Scientist: Which surface of the target does this nanobody cover?

Colleague: It covers the first strand of NIPSNAP, from Enterobacterales, and a neighbouring helix. All structures and outcomes here come from computation, not from experiment.

Scientist: The target sequence is: MKTVEILQYILRKGTGAAFHAIMQDISVPLHQQHGIDVVSFGNSLHDPDCYYLMRAFDNPESMATVLDSFYASADWRNGPREEIIHSIETKQ

The starting nanobody is: QVQLQESGGGLVQAGGSLTLSCAVSGLTFSEYSFGWFRQAPGKEREFVAAISSDSIRLYYTDSVKGRFTISRDNAKNTVFLQMNSLKPEDTAVYYCAAQEDRGGYYPILESKVQYWGQGTQVTVSS

Co-folded model of the target and the binder:
Amino acid sequence: MKTVEILQYILRKGTGAAFHAIMQDISVPLHQQHGIDVVSFGNSLHDPDCYYLMRAFDNPESMATVLDSFYASADWRNGPREEIIHSIETKQ
Amino acid sequence: QVQLQESGGGLVQAGGSLTLSCAVSGLTFSEYSFGWFRQAPGKEREFVAAISSDSIRLYYTDSVKGRFTISRDNAKNTVFLQMNSLKPEDTAVYYCAAQEDRGGYYPILESKVQYWGQGTQVTVSS
């Protein structure tokens, strides 16, 4: 039974298109190289600065292991990490 | 003195809907991820859904994706599970679970859950 993760990013105003380019050209291919199943990704139809990412994993335990490895990887840390984190506006 | 109190369970016909609530007290709500697990008779408890402390990350087991929606209300210290298009296979005791959120990209792991509710019964008749 698979576990599906849905990420609901609120991006800084006006950054949606640039963020999508990073996701499409860099981040998603990197996910795939690490064996991560990216089910869907894209800007919200109603707000281009609201972004959805859906990933699937075999189960919650393997998700934790795979994501720990992915985010610790040099490919992620020296690649898209900084630009992605800078674009995300996580407000409570 | 942490308490997680589930409510909203009951008997419903297949195709129907229910909303489960989990009222939380005795912890700093905004620092926790919350989730729902369920246990059917004679089966192991299984993960259903989870939501991160900042609500950015939502998690679902594949069998409920598109039918169930997890949410949280920080003003009410309450976690919700909206269950639509219910099937007899969804019959179980549903448990609210809390795990301290330390980085935001891990799901709730059953082995690391710090607090459990007492459970609420959901029964879906055919």

Numbering is sequential along each chain, not by an antibody scheme. How do they meet?

Colleague: The nanobody's CDR2 loop and adjoining framework pair with the strand through backbone hydrogen bonds, while CDR3 lies against the helix. Edited residues always belong to the nanobody.

Scientist: The first step puts arginine in place of Glu31, which has no stable contact, and leucine in place of Pro107, which rests on target Pro60 and Met63. What happens?

Colleague: It ranks far worse than the start, with no reliable placement on the target. Losing proline's rigidity may unsettle CDR3, but neither edit is isolated.

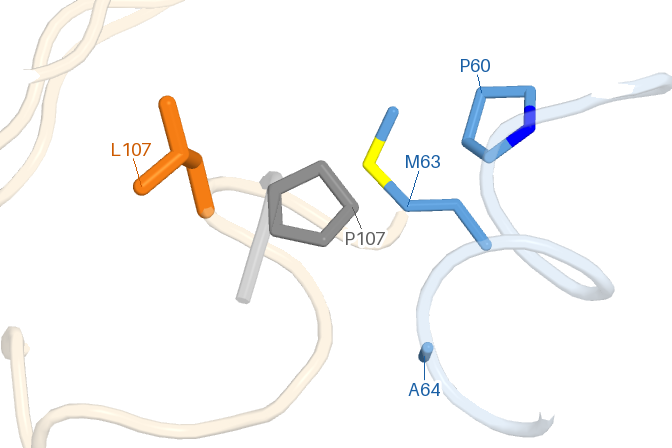
Leucine in place of Pro107 is overlaid on the earlier pose, with the old side chain gray, the new orange, and target Pro60, Met63 and Ala64 blue. These views use one predicted model apiece and draw its polar contacts as dashes; a bond that most other predictions lack is treated as absent in the text.

Scientist: What about phenylalanine in place of Tyr105, which lies against target Leu67 and Tyr71?

Colleague: That is predicted to be strongly deleterious, and the docking becomes uncertain. Only a hydroxyl is removed, so it seems to matter, though the starting contacts don't show why.

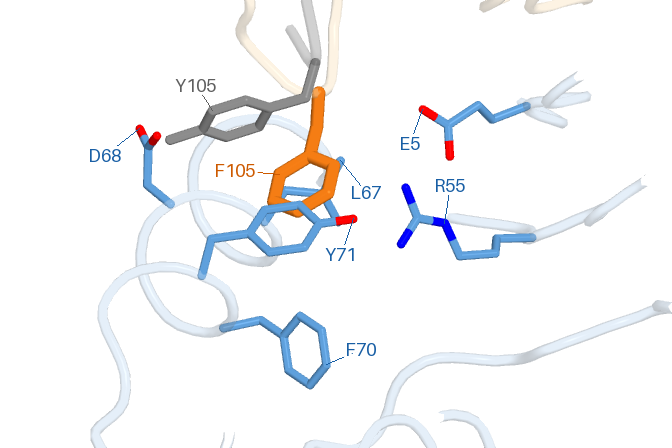
Phenylalanine in place of Tyr105 is overlaid on the earlier pose near target Leu67, Asp68 and Tyr71.

Scientist: Arg57 forms a salt bridge with target Glu5 and touches Leu7, near the like-charged target Arg55. Leu58 pairs its backbone with target Ile6 and touches Gln8. How do valine in place of Arg57 and alanine in place of Leu58 fare?

Colleague: They are far inferior by the score, leaving no trustworthy complex. Losing the salt bridge or side-chain packing could be responsible.

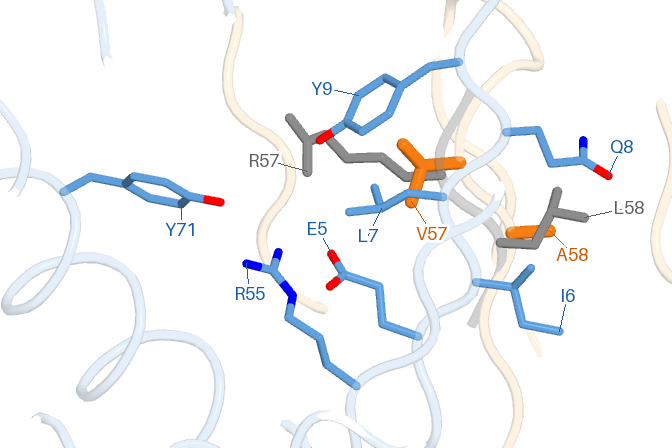
Val57 and Ala58 are superimposed on the earlier pose along target Glu5 to Tyr9.

Scientist: Suppose we have threonine in place of Arg57, phenylalanine in place of both Leu58 and Tyr105, and threonine in place of Ser111, which lacks a lasting contact?

Colleague: The variant ranks far worse, and its position is unresolved. It includes Phe105, which was damaging alone, so the other edits can't be judged.

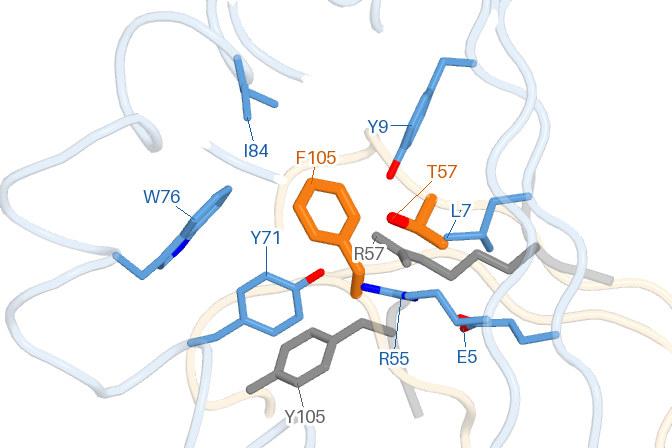
Phe105 and Thr57 appear with target Glu5, Leu7, Arg55 and Tyr71.

Scientist: And methionine in place of Leu58, against the strand, with phenylalanine in place of Tyr105, against the helix?

Colleague: The pair is predicted to be highly deleterious. No dependable arrangement emerges, so methionine apparently cannot offset the missing hydroxyl.

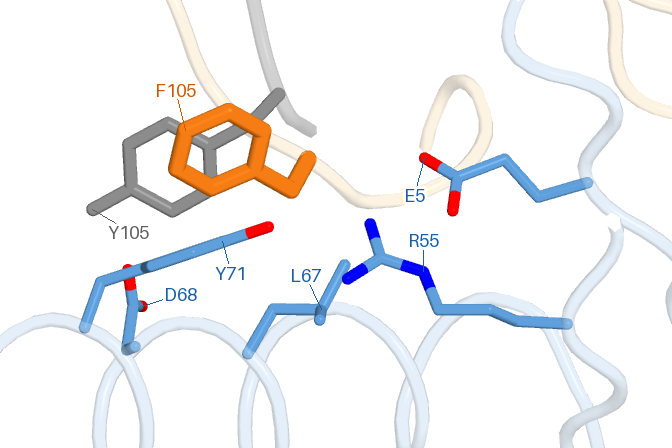
Phe105 is overlaid on the earlier pose beside target Leu67, Asp68 and Tyr71.

Scientist: Ile56 pairs its backbone with target Gln8 and touches Tyr9. What of leucine in place of Ile56, tyrosine in place of Arg57, arginine in place of Leu58 and isoleucine in place of Tyr105?

Colleague: By the score that is much inferior, without a credible docking. Strand and helix contacts change together, so either could be at fault.

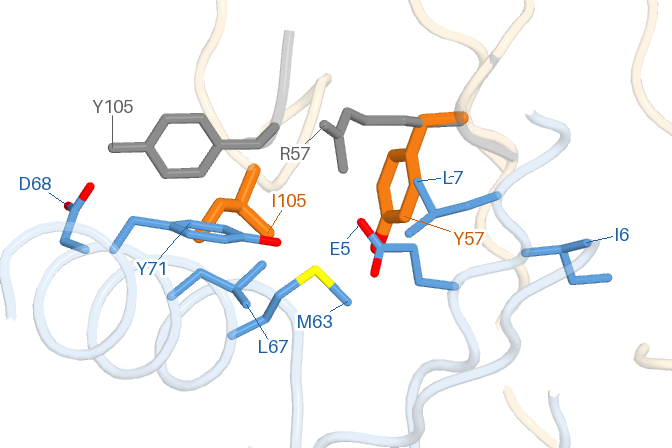
Ile105 and Tyr57 are laid over the earlier pose near target Glu5, Leu7, Leu67 and Tyr71.

Scientist: Ser53 and Asp54 have no consistent target partner. What follows from aspartate in place of Ser53, threonine in place of Asp54, tryptophan in place of Arg57 and arginine in place of Tyr105?

Colleague: It ranks far worse and cannot be placed reliably. Removing both the salt bridge and the ring on the helix is a plausible cause.

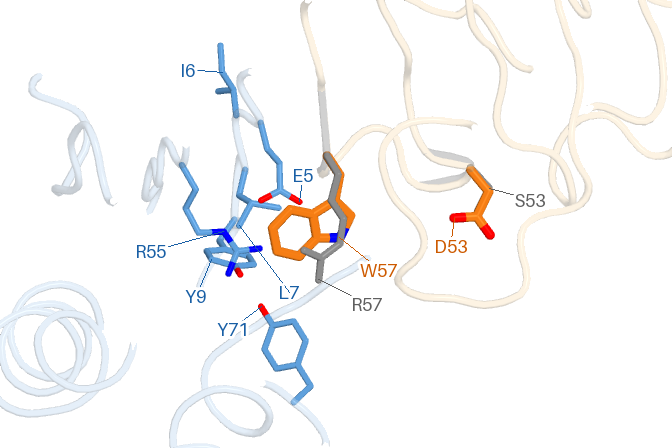
Trp57 and Asp53 are overlaid on the earlier pose with target Glu5, Leu7 and Arg55.

Scientist: Tyr106 touches target Ala64 and hydrogen-bonds to Asp68. How about threonine in place of Tyr106, with isoleucine in place of Leu58, phenylalanine in place of Tyr105 and leucine in place of Pro107?

Colleague: This step is predicted to be strongly deleterious, with an uncertain interface. Three consecutive helix-facing residues change, although Phe105 might suffice to explain it.

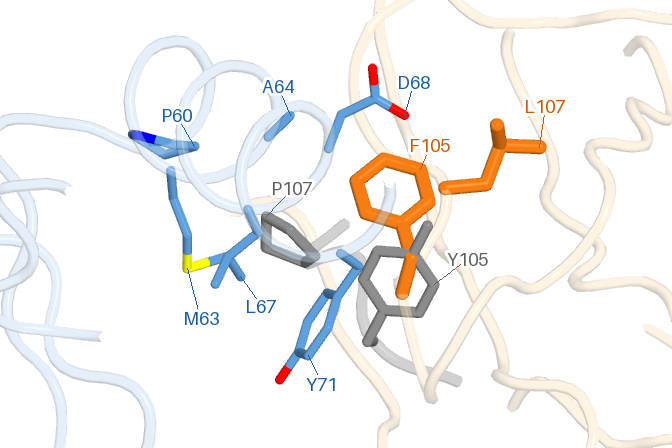
Phe105 and Leu107 appear with target Pro60, Met63, Leu67 and Tyr71.

Scientist: What if only residues without regular contacts change, with alanine in place of Ser53 and phenylalanine in place of Asp54?

Colleague: The result is far inferior by the score, with no settled placement. Contacts don't explain it; perhaps these small polar residues support the CDR2 turn.

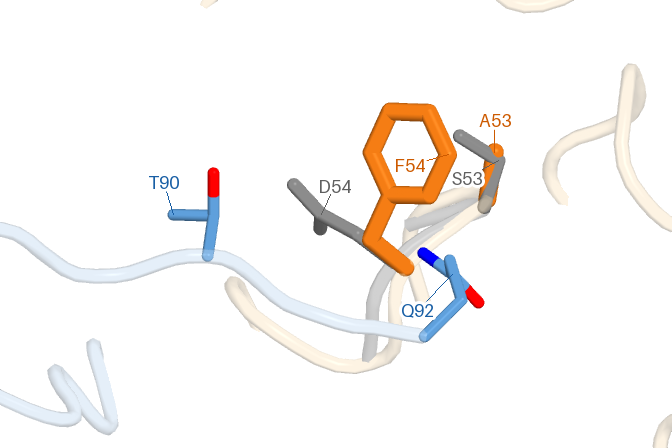
Phe54 and Ala53 are superimposed on the earlier pose near target Thr90 and Gln92.

Scientist: Tyr59 lies against target Glu5 and Met63, hydrogen-bonding to the glutamate. What does leucine in place of Tyr59 do?

Colleague: It ranks better and becomes the best design so far. Leucine gives up the hydrogen bond, keeps both neighbours and adds target Thr3. A smaller nonpolar side chain probably fits more comfortably between strand and helix, against methionine and the carbon portion of glutamate.

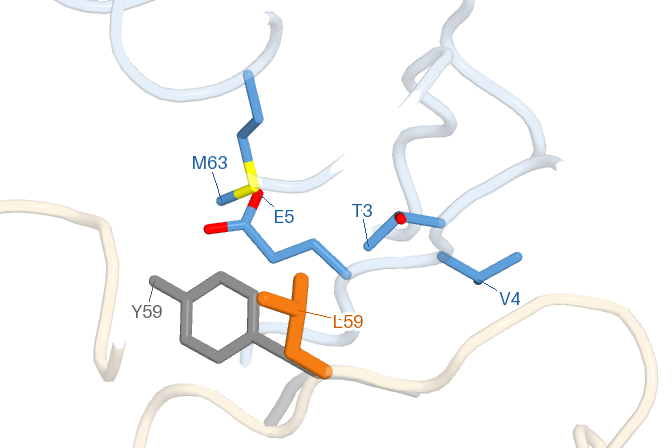
Leucine in place of Tyr59 is shown with target Thr3, Glu5 and Met63.

Scientist: In that design, Asp54 grazes target Lys91 and Tyr106 still bonds to Asp68. What about asparagine in place of Ser53, tyrosine in place of Asp54, arginine in place of Leu59 and serine in place of Tyr106?

Colleague: Together they rank far worse than the Leu59 design, and no convincing complex forms. A charge beside target Met63 may be costly, as may the altered turn or reduced helix contact.

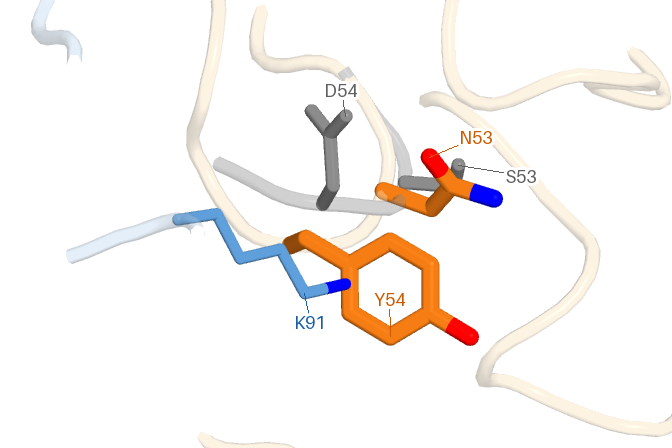
Tyr54 and Asn53 are overlaid on the earlier pose near target Lys91.

Scientist: Leu58 now makes just its backbone bond to target Ile6. How does isoleucine in place of Leu58 do?

Colleague: It is predicted to be severely deleterious, leaving the docking in doubt. Isoleucine could make the same bond, so contacts offer no explanation. Branching next to the backbone may disturb the local fit.

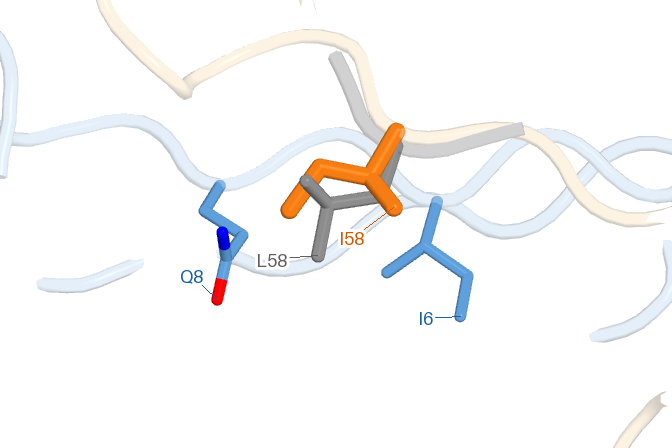
Ile58 is laid over the earlier pose beside target Ile6 and Gln8.

Scientist: And aspartate in place of Arg57, the partner of target Glu5, with lysine in place of Leu58?

Colleague: That ranks far worse, with no reliable orientation. Aspartate could complement target Arg55 but would probably repel Glu5; the lysine's share is unknown.

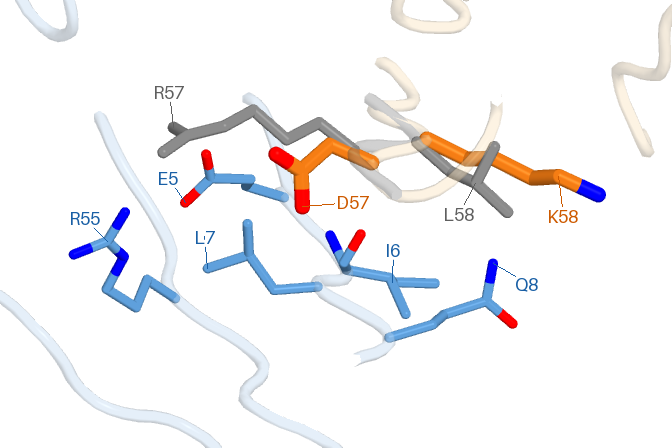
Asp57 and Lys58 are overlaid on the earlier pose near target Glu5, Gln8 and Arg55.

Scientist: Consider tryptophan in place of Ser53, still without a partner, and valine in place of Leu109, which touches target Pro60.

Colleague: The pair is predicted to be about neutral and isn't kept. Trp53 reaches target Gln92, while Val109 loses steady contact. Nanobody Tyr106 trades its hydrogen bond with target Asp68 for one with the Pro60 backbone, and nanobody Phe47 shifts from Pro60 to Met1. Gains and losses may cancel.

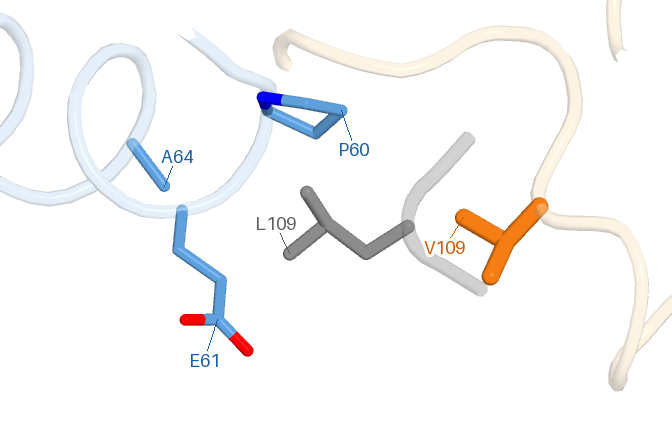
Valine in place of Leu109 is shown with target Pro60, Glu61 and Ala64.

Scientist: What about proline in place of Leu109, at that same Pro60 contact?

Colleague: By the score it is far inferior. Proline touches target Glu61 instead, and nanobody Tyr106 loses its bond to Asp68. That bond also vanished in the neutral step, so proline's constraint on the loop may matter more.

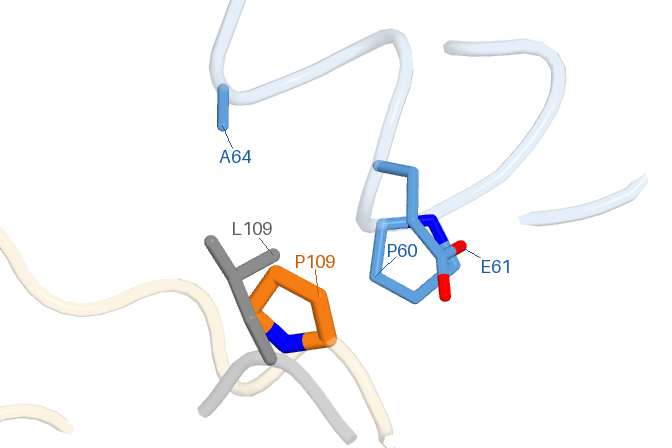
Proline in place of Leu109 is shown with target Pro60, Glu61 and Ala64.

Scientist: Take phenylalanine in place of Ile56, methionine in place of Leu59, tryptophan in place of Tyr105 and arginine in place of Tyr106. Beforehand, Ile56 touches target Tyr9; Leu59 meets Thr3, Glu5 and Met63; Tyr105 covers Leu67, Asp68 and Tyr71; and Tyr106 contacts Ala64 and Asp68.

Colleague: The combination is predicted to be beneficial and becomes the best design so far. Phe56 keeps the backbone bond to target Gln8 and touches Ile10, Met59 lies against Glu5 and Met63, and Trp105 adds Ala64. Arg106 forms a salt bridge with target Asp68. That charge pairing is an appealing explanation, but no single edit can take the credit.

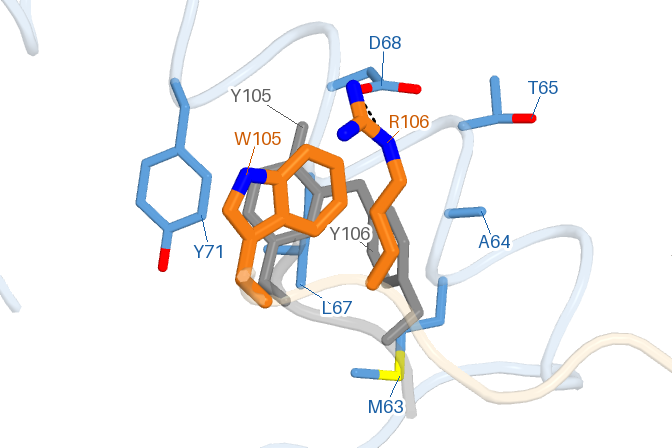
Trp105 and Arg106 appear with target Ala64, Leu67, Asp68 and Tyr71.

Scientist: From there, what happens with isoleucine in place of Phe56, beside target Ile10, and tyrosine in place of Trp105, on the helix?

Colleague: This is superior by the score, and both edits carry forward. Ile56 regains target Tyr9, while Tyr105 gives up Ala64 but hydrogen-bonds to Asp68. A useful hydroxyl would fit the earlier phenylalanine result, though these two reversions aren't separated.

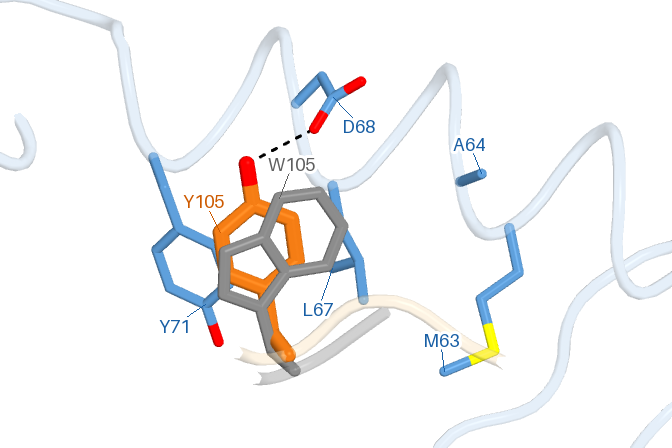
Tyrosine in place of Trp105 is shown with target Ala64, Leu67, Asp68 and Tyr71.

Scientist: Met59 now touches target Glu5, Pro60 and Met63. How about tyrosine in place of Met59, with lysine in place of Arg102, which has no persistent contact?

Colleague: They rank far worse. Tyr59 hydrogen-bonds to Glu5 but misses Pro60, and Lys102 finds no partner. Nanobody Arg57 and Tyr105 lose their packing against target Glu5 and Asp68, respectively. The rigid ring may push nearby contacts apart.

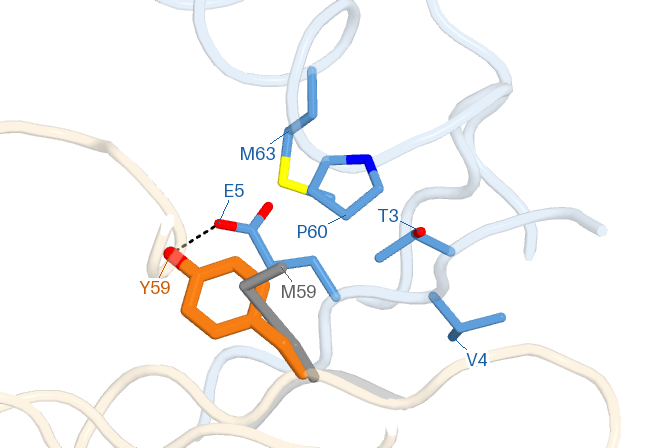
Tyrosine in place of Met59 is shown with target Glu5, Pro60 and Met63.

Scientist: And tyrosine in place of Met59 alongside tyrosine in place of Gly103, another residue without a steady partner?

Colleague: That is predicted to be strongly deleterious. Tyr59 behaves as before, and Tyr103 adds no stable contact. Nanobody Phe47, Arg57 and Tyr105 lose packing against target Pro60, Glu5 and Leu67, respectively. The shared Tyr59 is the likely cause, though neither step isolates it.

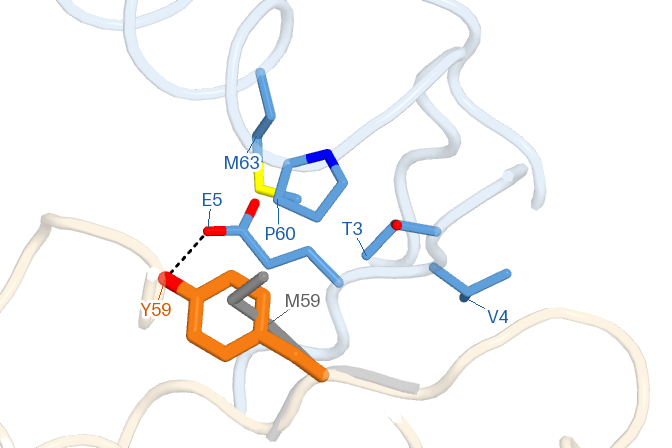
Tyrosine in place of Met59 appears among target Thr3, Glu5, Pro60 and Met63.

Scientist: Which design is best overall?

Colleague: The one with methionine in place of Tyr59 and arginine in place of Tyr106. It ranks far better than the start, and its interface is predicted with confidence. Its sequence is: QVQLQESGGGLVQAGGSLTLSCAVSGLTFSEYSFGWFRQAPGKEREFVAAISSDSIRLMYTDSVKGRFTISRDNAKNTVFLQMNSLKPEDTAVYYCAAQEDRGGYRPILESKVQYWGQGTQVTVSS

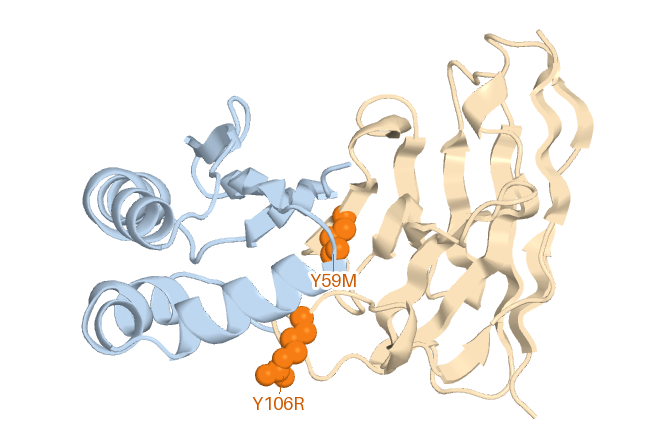
The whole complex shows the target in pale blue and the nanobody in pale orange, with its changed side chains, Met59 and Arg106, as orange spheres.

Scientist: So what does this target want from a binder?

Colleague: The predictions favor backbone pairing from nanobody positions 56, 58, 60 and 62 to target Gln8, Ile6, Val4 and Lys2. Along that strand, they favor keeping nanobody Ile56 and Leu58, with Arg57 opposite target Glu5. Position 59 does best with a flexible nonpolar side chain, methionine or leucine, against target Met63, even at the price of a hydrogen bond.

On the helix, they favor tyrosine at 105 over target Leu67 and Tyr71, arginine at 106 facing Asp68, and nanobody Pro107 and Leu109 against target Pro60. The preferences at 56, 57, 106 and 107 rest on combined edits, so they are less certain.

They most clearly disfavor phenylalanine at 105, isoleucine at 58 and proline at 109. They also suggest avoiding tyrosine at 59 and treating nanobody Asp54 cautiously, despite how little of the target it touches.